Q: The target is UPF0102 protein SAMN04488698_101250 from Halobacteroidaceae: MLNKQELGKYGEEIATKYLKENSYQIVQRNYRCRFGEIDIIAYKDNYLIFVEVKTKQNDKFGSPQAEVNLRKQKKLQQLARYYISQNQDQNIDFRFDVIGIMYRGVEDYKLSHLENAFLV

The starting antibody Fv, numbered sequentially along each chain, is: VH: EVQLQQSGAELVRPGASVKLSCTASGFKITFQFIHWVKQRPEQGLEWIGRIFLYDGQTEYDPSFQGKATITADTSSNTAYLELSSLTSEDTAVYYCTRPNLRIPLPFAYWGQGTSVTVSS VL: DIQMTQSPASLSASVGETVTITCRASGNVKKWLAWYQQKQGKSPQLLVYNANKLADGVPSRFSGSGSGTQYSLKINSLQPEDFGSYYCQHYGGADEYTFGGGTKLEVK

In silico complex, binder last:
């Protein structure tokens, strides 16, 4: 079993590789501001995509969507508004995605990608 | 209009360190990446790394780990490139550059370059 | 990690000729590719982004094309000011910025 920090790091690397392979451009990782942090910010098809990565080692907790509660969603919405307001490109669409990773061992994982996981 | 003004040419001895600067003018660019690029004589362009001015997070090409240290002073809109343990292989022109804020992010703005010469 | 192979390494041509420079990526770069021009003693300048979009102020005799792993820069009817070096670049992610080896375009 990996500790929580190691598990999160591996999950984020897996998610990054997956996004690159699926034609996303990775804009930045581990962005922080006063409203919180976001694991990955990506770009595809004129969307700026704020990605939350959820990694776990068992399947008893259900889908990755269920692990992004309303409080976290509100923080991510505030973060996204702040991020957009600080960029000179004000005419880009944005959305929130969740990538869930079930890690079962070295090179043994299952990935799910939920696009538009919650409303802006 | 954004301009990137770099520090002047450097003549340094092997084994020493040097710190180059890149100052943005026109408007405050705290929510931006500043990238550093190396060009040796008769060689191509090499990406060194970048810094996000807002939070100071850096990323480096693996070949520059331990050689280059990128820092920033947000109060002066200045990024720095420090090169350590200088050898003749470090003799080059060093550019700072930043992307246009439009997504995707090619390098739209370049400084004038700083020549570093390492000689005994 | 994506590697960029640019060809030819050097090219001689006369004013008025049309030339093509190519860039091959080790993996699919999804059109996240730019072309830069660097004149002797000057900083690089952005010519093309997103494989085929001209940057502001770039003459229409320049054009970019390609997809997947293969990309080209075409210069129609070379002008005296077009001689210099040309670089392709992949800008696909936070830690992935890779230049091609360059093409030196010289007057014949």
């Amino acid at each position: 079993m990996l500790n929580k920090q190691e598990l999160g790091k591996y999950g984020e690397e897996i998610a990054t590789k997956y996004l690159k392979e699926n034609s996303y451009q990775i804009v930045q990782r581990n962005y922080r501001c006063r409203f919180g942090e976001i694991d990955i910010i990506a770009y595809k098809d004129n969307y700026l995509i704020f990605v939350e990565v959820k990694t776990k080692q068992n399947d008893k907790f259900g889908s990755p969507q269920a692990e992004v509660n309303l409080r976290k969603q509100k923080k991510l919405q505030q973060l996204a508004r702040y991020y957009i307001s600080q960029n000179q490109d004000q005419n880009i669409d944005f959305r929130f995605d969740v990538i869930g990773i079930m890690y079962r061992g070295v090179e043994d994982y299952k990935l799910s990608h939920l696009e538009n996981a919650f409303l802006v | 209009e954004v301009q990137l003004q770099q520090s002047g040419a450097e003549l340094v001895r092997p084994g020493a360190s040097v710190k180059l600067s890149c100052t943005a003018s026109g408007f405050k660019i705290t929510f931006q990446f500043i990238h550093w690029v190396k060009q040796r004589p008769e060689q191509g362009l090499e990406w060194i790394g970048r810094i996000f001015l807002y939070d100071g997070q850096t990323e480096y090409d693996p070949s520059f780990q331990g050689k280059a240290t990128i820092t920033a002073d947000t109060s002066s809109n200045t990024a720095y490139l420090e090169l350590s343990s200088l050898t003749s292989e470090d003799t080059a022109v060093y550019y700072c550059t930043r992307p246009n804020l439009r997504i995707p992010l090619p390098f739209a703005y370049w400084g004038q370059g700083t020549s570093v010469t390492v000689s005994s | 990690d994506i590697q960029m192979t640019q060809s030819p390494a050097s090219l001689s041509a006369s004013v008025g000729e049309t030339v093509t420079i190519t860039c091959r990526a080790s993996g699919n770069v999804k059109k996240w590719l730019a072309w830069y021009q660097q004149k002797q003693g000057k900083s690089p300048q952005l010519l093309v982004y997103n494989a085929n979009k001209l940057a502001d102020g770039v003459p229409s005799r320049f054009s970019g094309s390609g997809s997947g792993t293969q990309y080209s820069l075409k210069i129609n009817s070379l002008q005296p000011e077009d001689f210099g070096s040309y670089y392709c670049q992949h800008y696909g992610g936070a830690d992935e910025y890779t230049f091609g080896g360059g093409t030196k375009l010289e007057v014949k």

A: All structures and binding effects here are computed, not measured.

Q: Heavy phenylalanine 33 to glutamate with light glycine 92 to alanine: good idea or bad idea for binding?

A: Bad idea; predicted binding drops sharply. Heavy Phe33, in CDR-H1, packs against target Gln28, while light Gly92, in CDR-L3, grazes target Tyr24, Gln25 and Ile26. The mutant cannot be placed reliably on the target. Burying a charge or crowding the glycine's space could be responsible, but the mutations aren't separated.

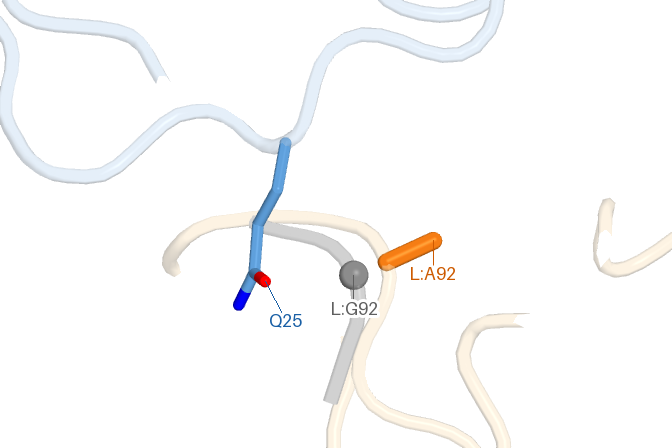
Light glycine 92 to alanine near target Gln25, with the old side chain gray, the new one orange and target residues blue. The close-ups each come from a single predicted structure, whose polar contacts are dashed; the text counts only contacts that most of the models share.

Q: Say whether heavy phenylalanine 33 to leucine with heavy glutamine 57 to serine raises binding.

A: It doesn't; it lowers predicted binding. Leucine still rests on target Gln28, but the short serine in CDR-H2 loses glutamine's hydrogen bond to the target Asn30 backbone. The pose shifts, and heavy Arg50 loses its bond to the target Val27 backbone. The starting sequence remains the working design.

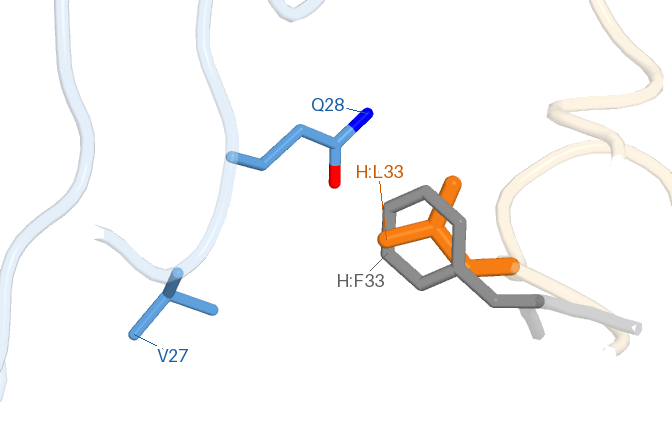
Heavy phenylalanine 33 to leucine, with target Val27 and Gln28.

Q: True or false: heavy phenylalanine 33 to leucine with heavy isoleucine 103 to histidine changes binding very little.

A: False; modelled binding deteriorates. Heavy Ile103, in CDR-H3, packs against target Tyr43 and Ile92, a greasy patch where the more polar histidine finds no lasting hold. Leucine keeps touching target Gln28, but heavy Arg50 and Gln57 lose their bonds to the target backbone. Both leucine mutants lose these bonds, which casts suspicion on that mutation without isolating it.

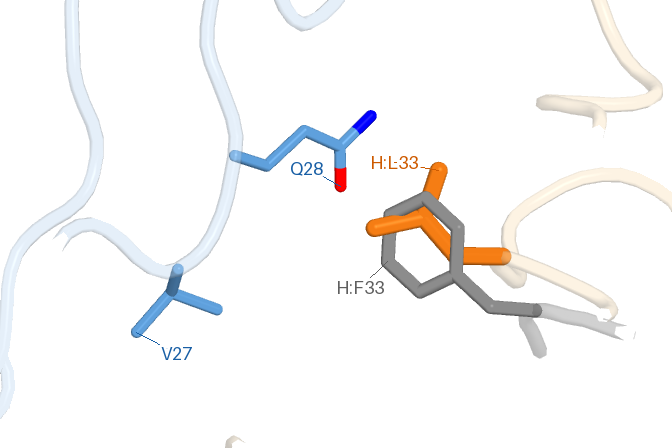
Heavy phenylalanine 33 to leucine beside target Val27 and Gln28.

Q: Does heavy asparagine 100 to phenylalanine with heavy leucine 101 to glycine make this binder stickier?

A: Yes, stickier by prediction, and this becomes the working design. In CDR-H3, position 100 has no stable target contact before or after, and glycine gives up leucine's faint touch on target Asn87 and Asp89. However, neighboring heavy Arg102 now packs against target Tyr83 and hydrogen-bonds to its backbone, while heavy Phe31 leaves target Tyr31 and Tyr83. The pair may let the loop settle differently, though neither can be credited alone.

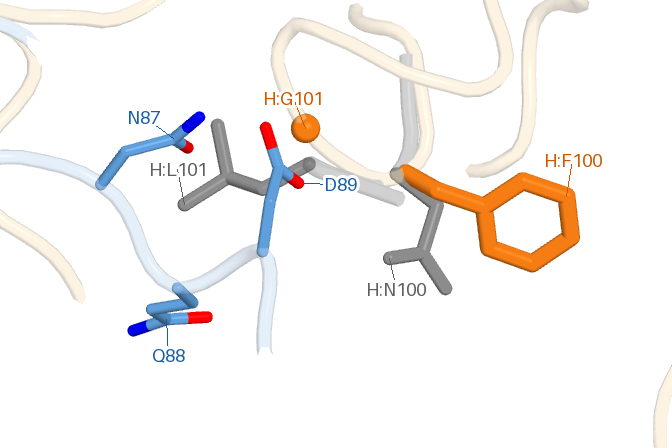
Heavy asparagine 100 to phenylalanine and leucine 101 to glycine, with target Asn87, Gln88 and Asp89.

Q: Heavy phenylalanine 52 to tyrosine: good idea or bad idea?

A: Bad idea; computed binding drops, so phenylalanine stays. This CDR-H2 ring lies against target Tyr31, and tyrosine touches target Gln28 as well. Its hydroxyl gains no hydrogen bond to the target, so it may be costly to bury. Elsewhere contacts are traded, with heavy Phe33 and Ile103 leaving target Val27.

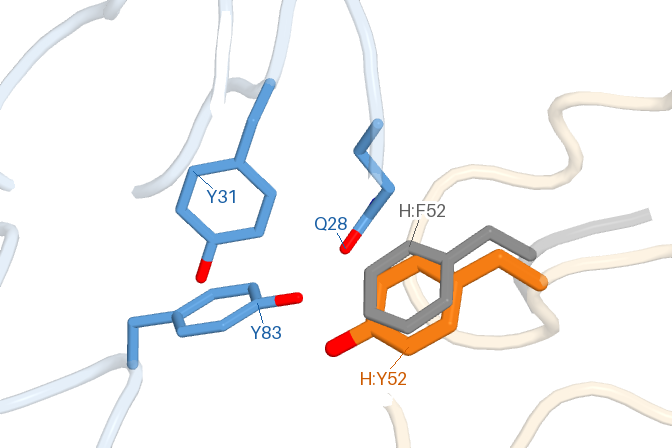
Heavy phenylalanine 52 to tyrosine among target Gln28, Tyr31 and Tyr83.

Q: Say whether light lysine 30 to histidine raises binding.

A: It does in the prediction, and it joins the working design. The CDR-L1 lysine only leans on target Ser23. Histidine keeps that contact and hydrogen-bonds to Ser23 and the target Lys20 backbone, while light Trp32 gains a bond to the Ser23 backbone. A compact polar ring probably suits this helix end better than a flexible, positively charged chain.

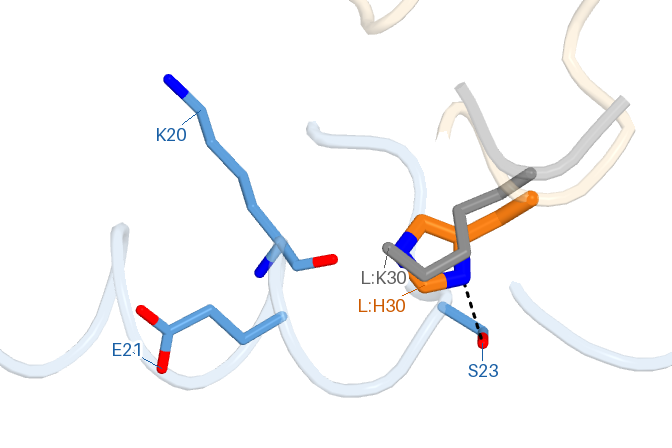
Light lysine 30 to histidine, with target Lys20, Glu21 and Ser23.

Q: True or false: compared with the working design, light glycine 92 to proline changes binding very little.

A: False; predicted binding improves, and proline is kept. Glycine's backbone hydrogen-bonds to that of target Ile26. Proline preserves this bond and adds packing against target Lys20, although some packing elsewhere is lost. Its ring may also hold CDR-L3 in a shape suited to the target strand. So this position can accept a side chain.

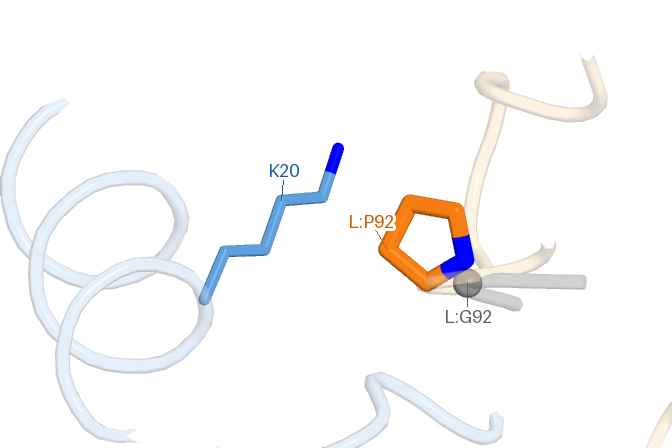
Light glycine 92 to proline beside target Lys20.

Q: Does heavy phenylalanine 100 to leucine make the binder stickier?

A: No, about equally sticky in the model, so phenylalanine stays. Neither side chain holds on to the target. Heavy Arg102 loses a hydrogen bond to target Tyr83, while heavy Asp55 gains one to the target Arg32 backbone. An aromatic ring seems unnecessary here.

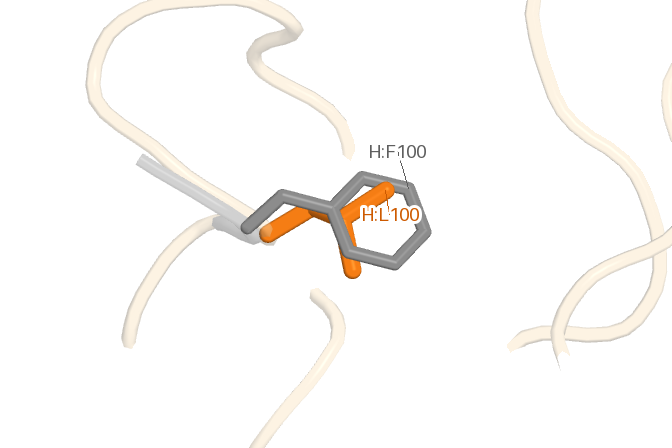
Heavy phenylalanine 100 to leucine, with no target residue close enough to draw.

Q: Light tyrosine 91 to isoleucine: good idea or bad idea?

A: Neither, really. Predicted binding holds steady, and tyrosine stays. This CDR-L3 residue packs against target Gln25 and hydrogen-bonds to it through the backbone. Isoleucine loses the packing but keeps the bond, which may matter more. New bonds from the CDR-H3 backbone to target Asn87 could also offset those lost to target Tyr82 and Tyr83.

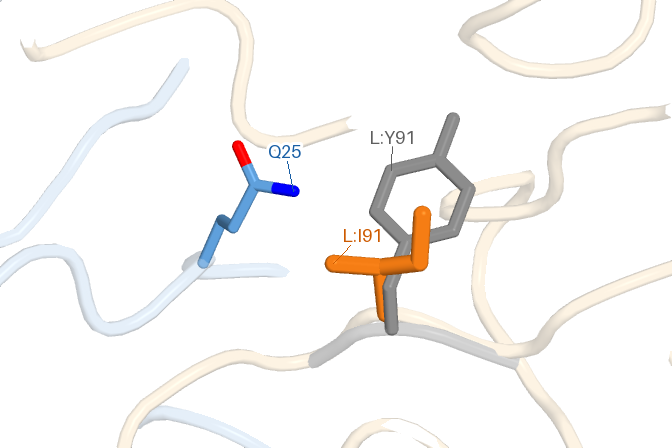
Light tyrosine 91 to isoleucine next to target Gln25.

Q: Say whether light glycine 93 to glutamate raises binding.

A: It doesn't; it lowers computed binding, and glycine is retained. Glycine, in CDR-L3, only brushes target Lys20 and Ile26. Glutamate forms a salt bridge with the former and packs against the latter, but heavy Arg50 and Gln57 lose their bonds to the backbone of target Val27 and Asn30. The added bulk may unseat the heavy chain, costing more than the charge pair repays.

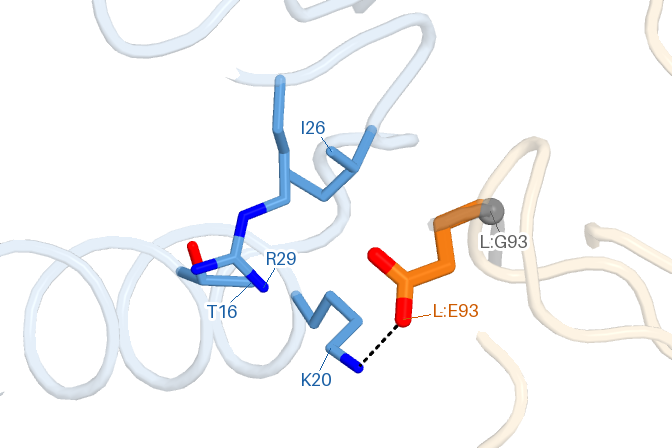
Light glycine 93 to glutamate, with target Thr16, Lys20, Ile26 and Arg29.

Q: True or false: heavy glycine 101 to glutamate with light aspartate 95 to serine changes binding very little.

A: True, as predicted, and neither is adopted. Where glycine has no firm contact, glutamate merely skims target Asn87 and Gln88. Serine, in CDR-L3, drops what is by now only a faint touch on target Lys20. Heavy Arg102 loses its hydrogen bonds to target Tyr83, while the light Gly93 backbone gains one to Lys20. Glycine therefore doesn't appear essential at heavy 101.

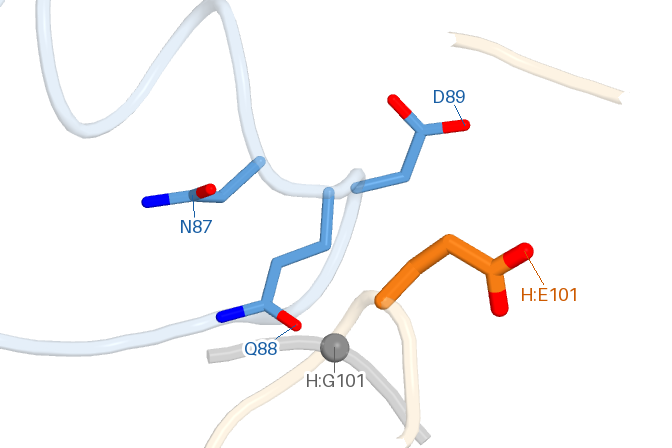
Heavy glycine 101 to glutamate near target Asn87, Gln88 and Asp89.

Q: Does heavy tyrosine 54 to phenylalanine make the binder stickier?

A: No, it is expected to be about equally sticky, and tyrosine stays. Both rings pack from CDR-H2 against target Tyr31, Cys33 and Tyr82. Only the hydrogen bond to Tyr82 disappears, suggesting that the ring does most of the work.

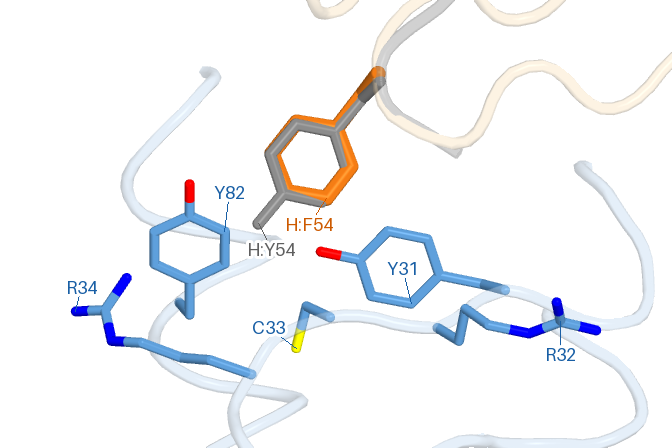
Heavy tyrosine 54 to phenylalanine, with target Tyr31, Cys33 and Tyr82.

Q: Heavy glutamate 59 to tyrosine: good idea or bad idea?

A: Neither; modelled binding holds steady, so glutamate stays. Either CDR-H2 side chain only just reaches target Arg29. Heavy Arg50 loses its bond to the target Val27 backbone, perhaps compensated by new bonds from heavy Asp55 to target Gln28 and from heavy Gln57 to the Arg29 backbone.

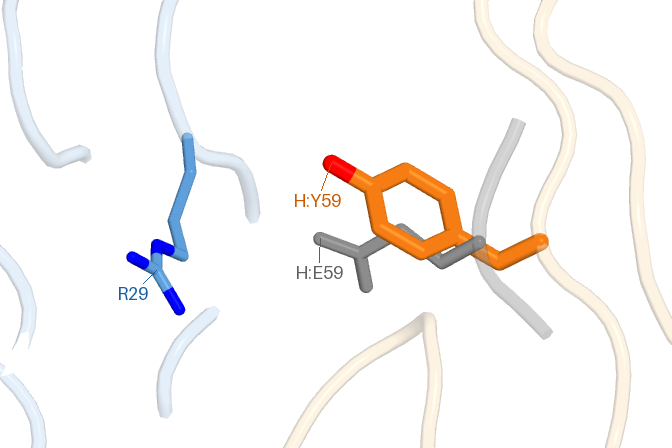
Heavy glutamate 59 to tyrosine near target Arg29.

Q: Say whether heavy proline 104 to glycine raises binding.

A: It doesn't; predicted binding is flat, and proline stays. In the working design this CDR-H3 proline has no persistent target contact, and glycine only grazes target Gln25 and Tyr43. Heavy Arg102 leaves target Tyr83 while light Asp95 gains a salt bridge to target Lys20, possibly an even trade.

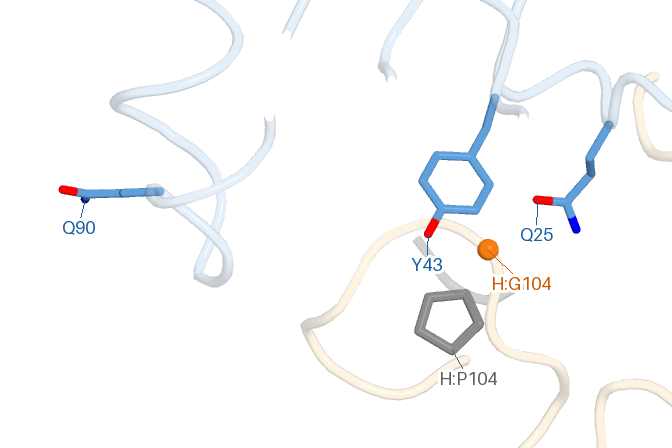
Heavy proline 104 to glycine, with target Gln25, Tyr43 and Gln90.

Q: Which design is best overall?

A: The one carrying heavy Phe100 and Gly101 with light His30 and Pro92. It has a confidently modelled interface and is predicted to bind far better than the start: VH: EVQLQQSGAELVRPGASVKLSCTASGFKITFQFIHWVKQRPEQGLEWIGRIFLYDGQTEYDPSFQGKATITADTSSNTAYLELSSLTSEDTAVYYCTRPFGRIPLPFAYWGQGTSVTVSS VL: DIQMTQSPASLSASVGETVTITCRASGNVHKWLAWYQQKQGKSPQLLVYNANKLADGVPSRFSGSGSGTQYSLKINSLQPEDFGSYYCQHYPGADEYTFGGGTKLEVK

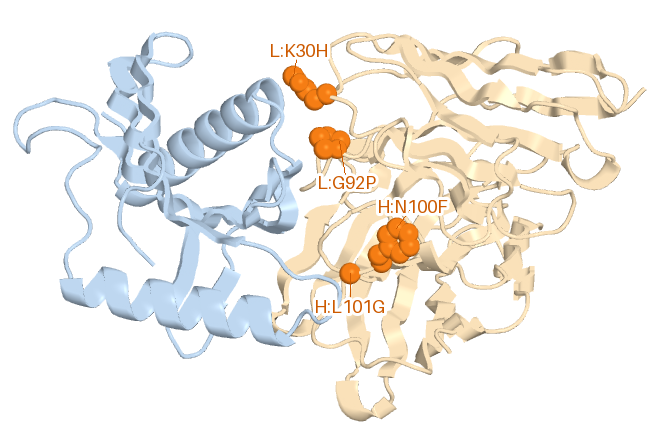
The final complex, with the target pale blue, the binder pale orange and side chains that differ from the start as orange spheres.

Q: What does this target want from a binder?

A: The predictions favor hydrogen bonds along the target backbone from Ile26 to Asn30, supplied by the backbone of light Pro92 and Ala94 and the side chains of heavy Arg50 and Gln57. Around these, they favor aromatic packing: heavy Phe31, Phe33, Phe52 and Tyr54 across target Gln28, Tyr31, Cys33 and Tyr82, and light Trp32 on target Gln25 and Tyr43. Hydrophobic heavy Ile103 suits target Val27, Tyr43 and Leu48. Near target Lys20 to Ser23, they favor a hydrogen-bonding histidine at light 30 and proline at light 92, with light Glu96 pairing with the lysine.

Heavy 54, 59, 100, 101 and 104 and light 91 and 95 tolerate the substitutions tried. The predictions disfavor tyrosine at heavy 52, glutamate at light 93 and replacing heavy Phe33, though that position changes only in pairs. Above all, they caution against adding a contact at the expense of the bonds along the target strand.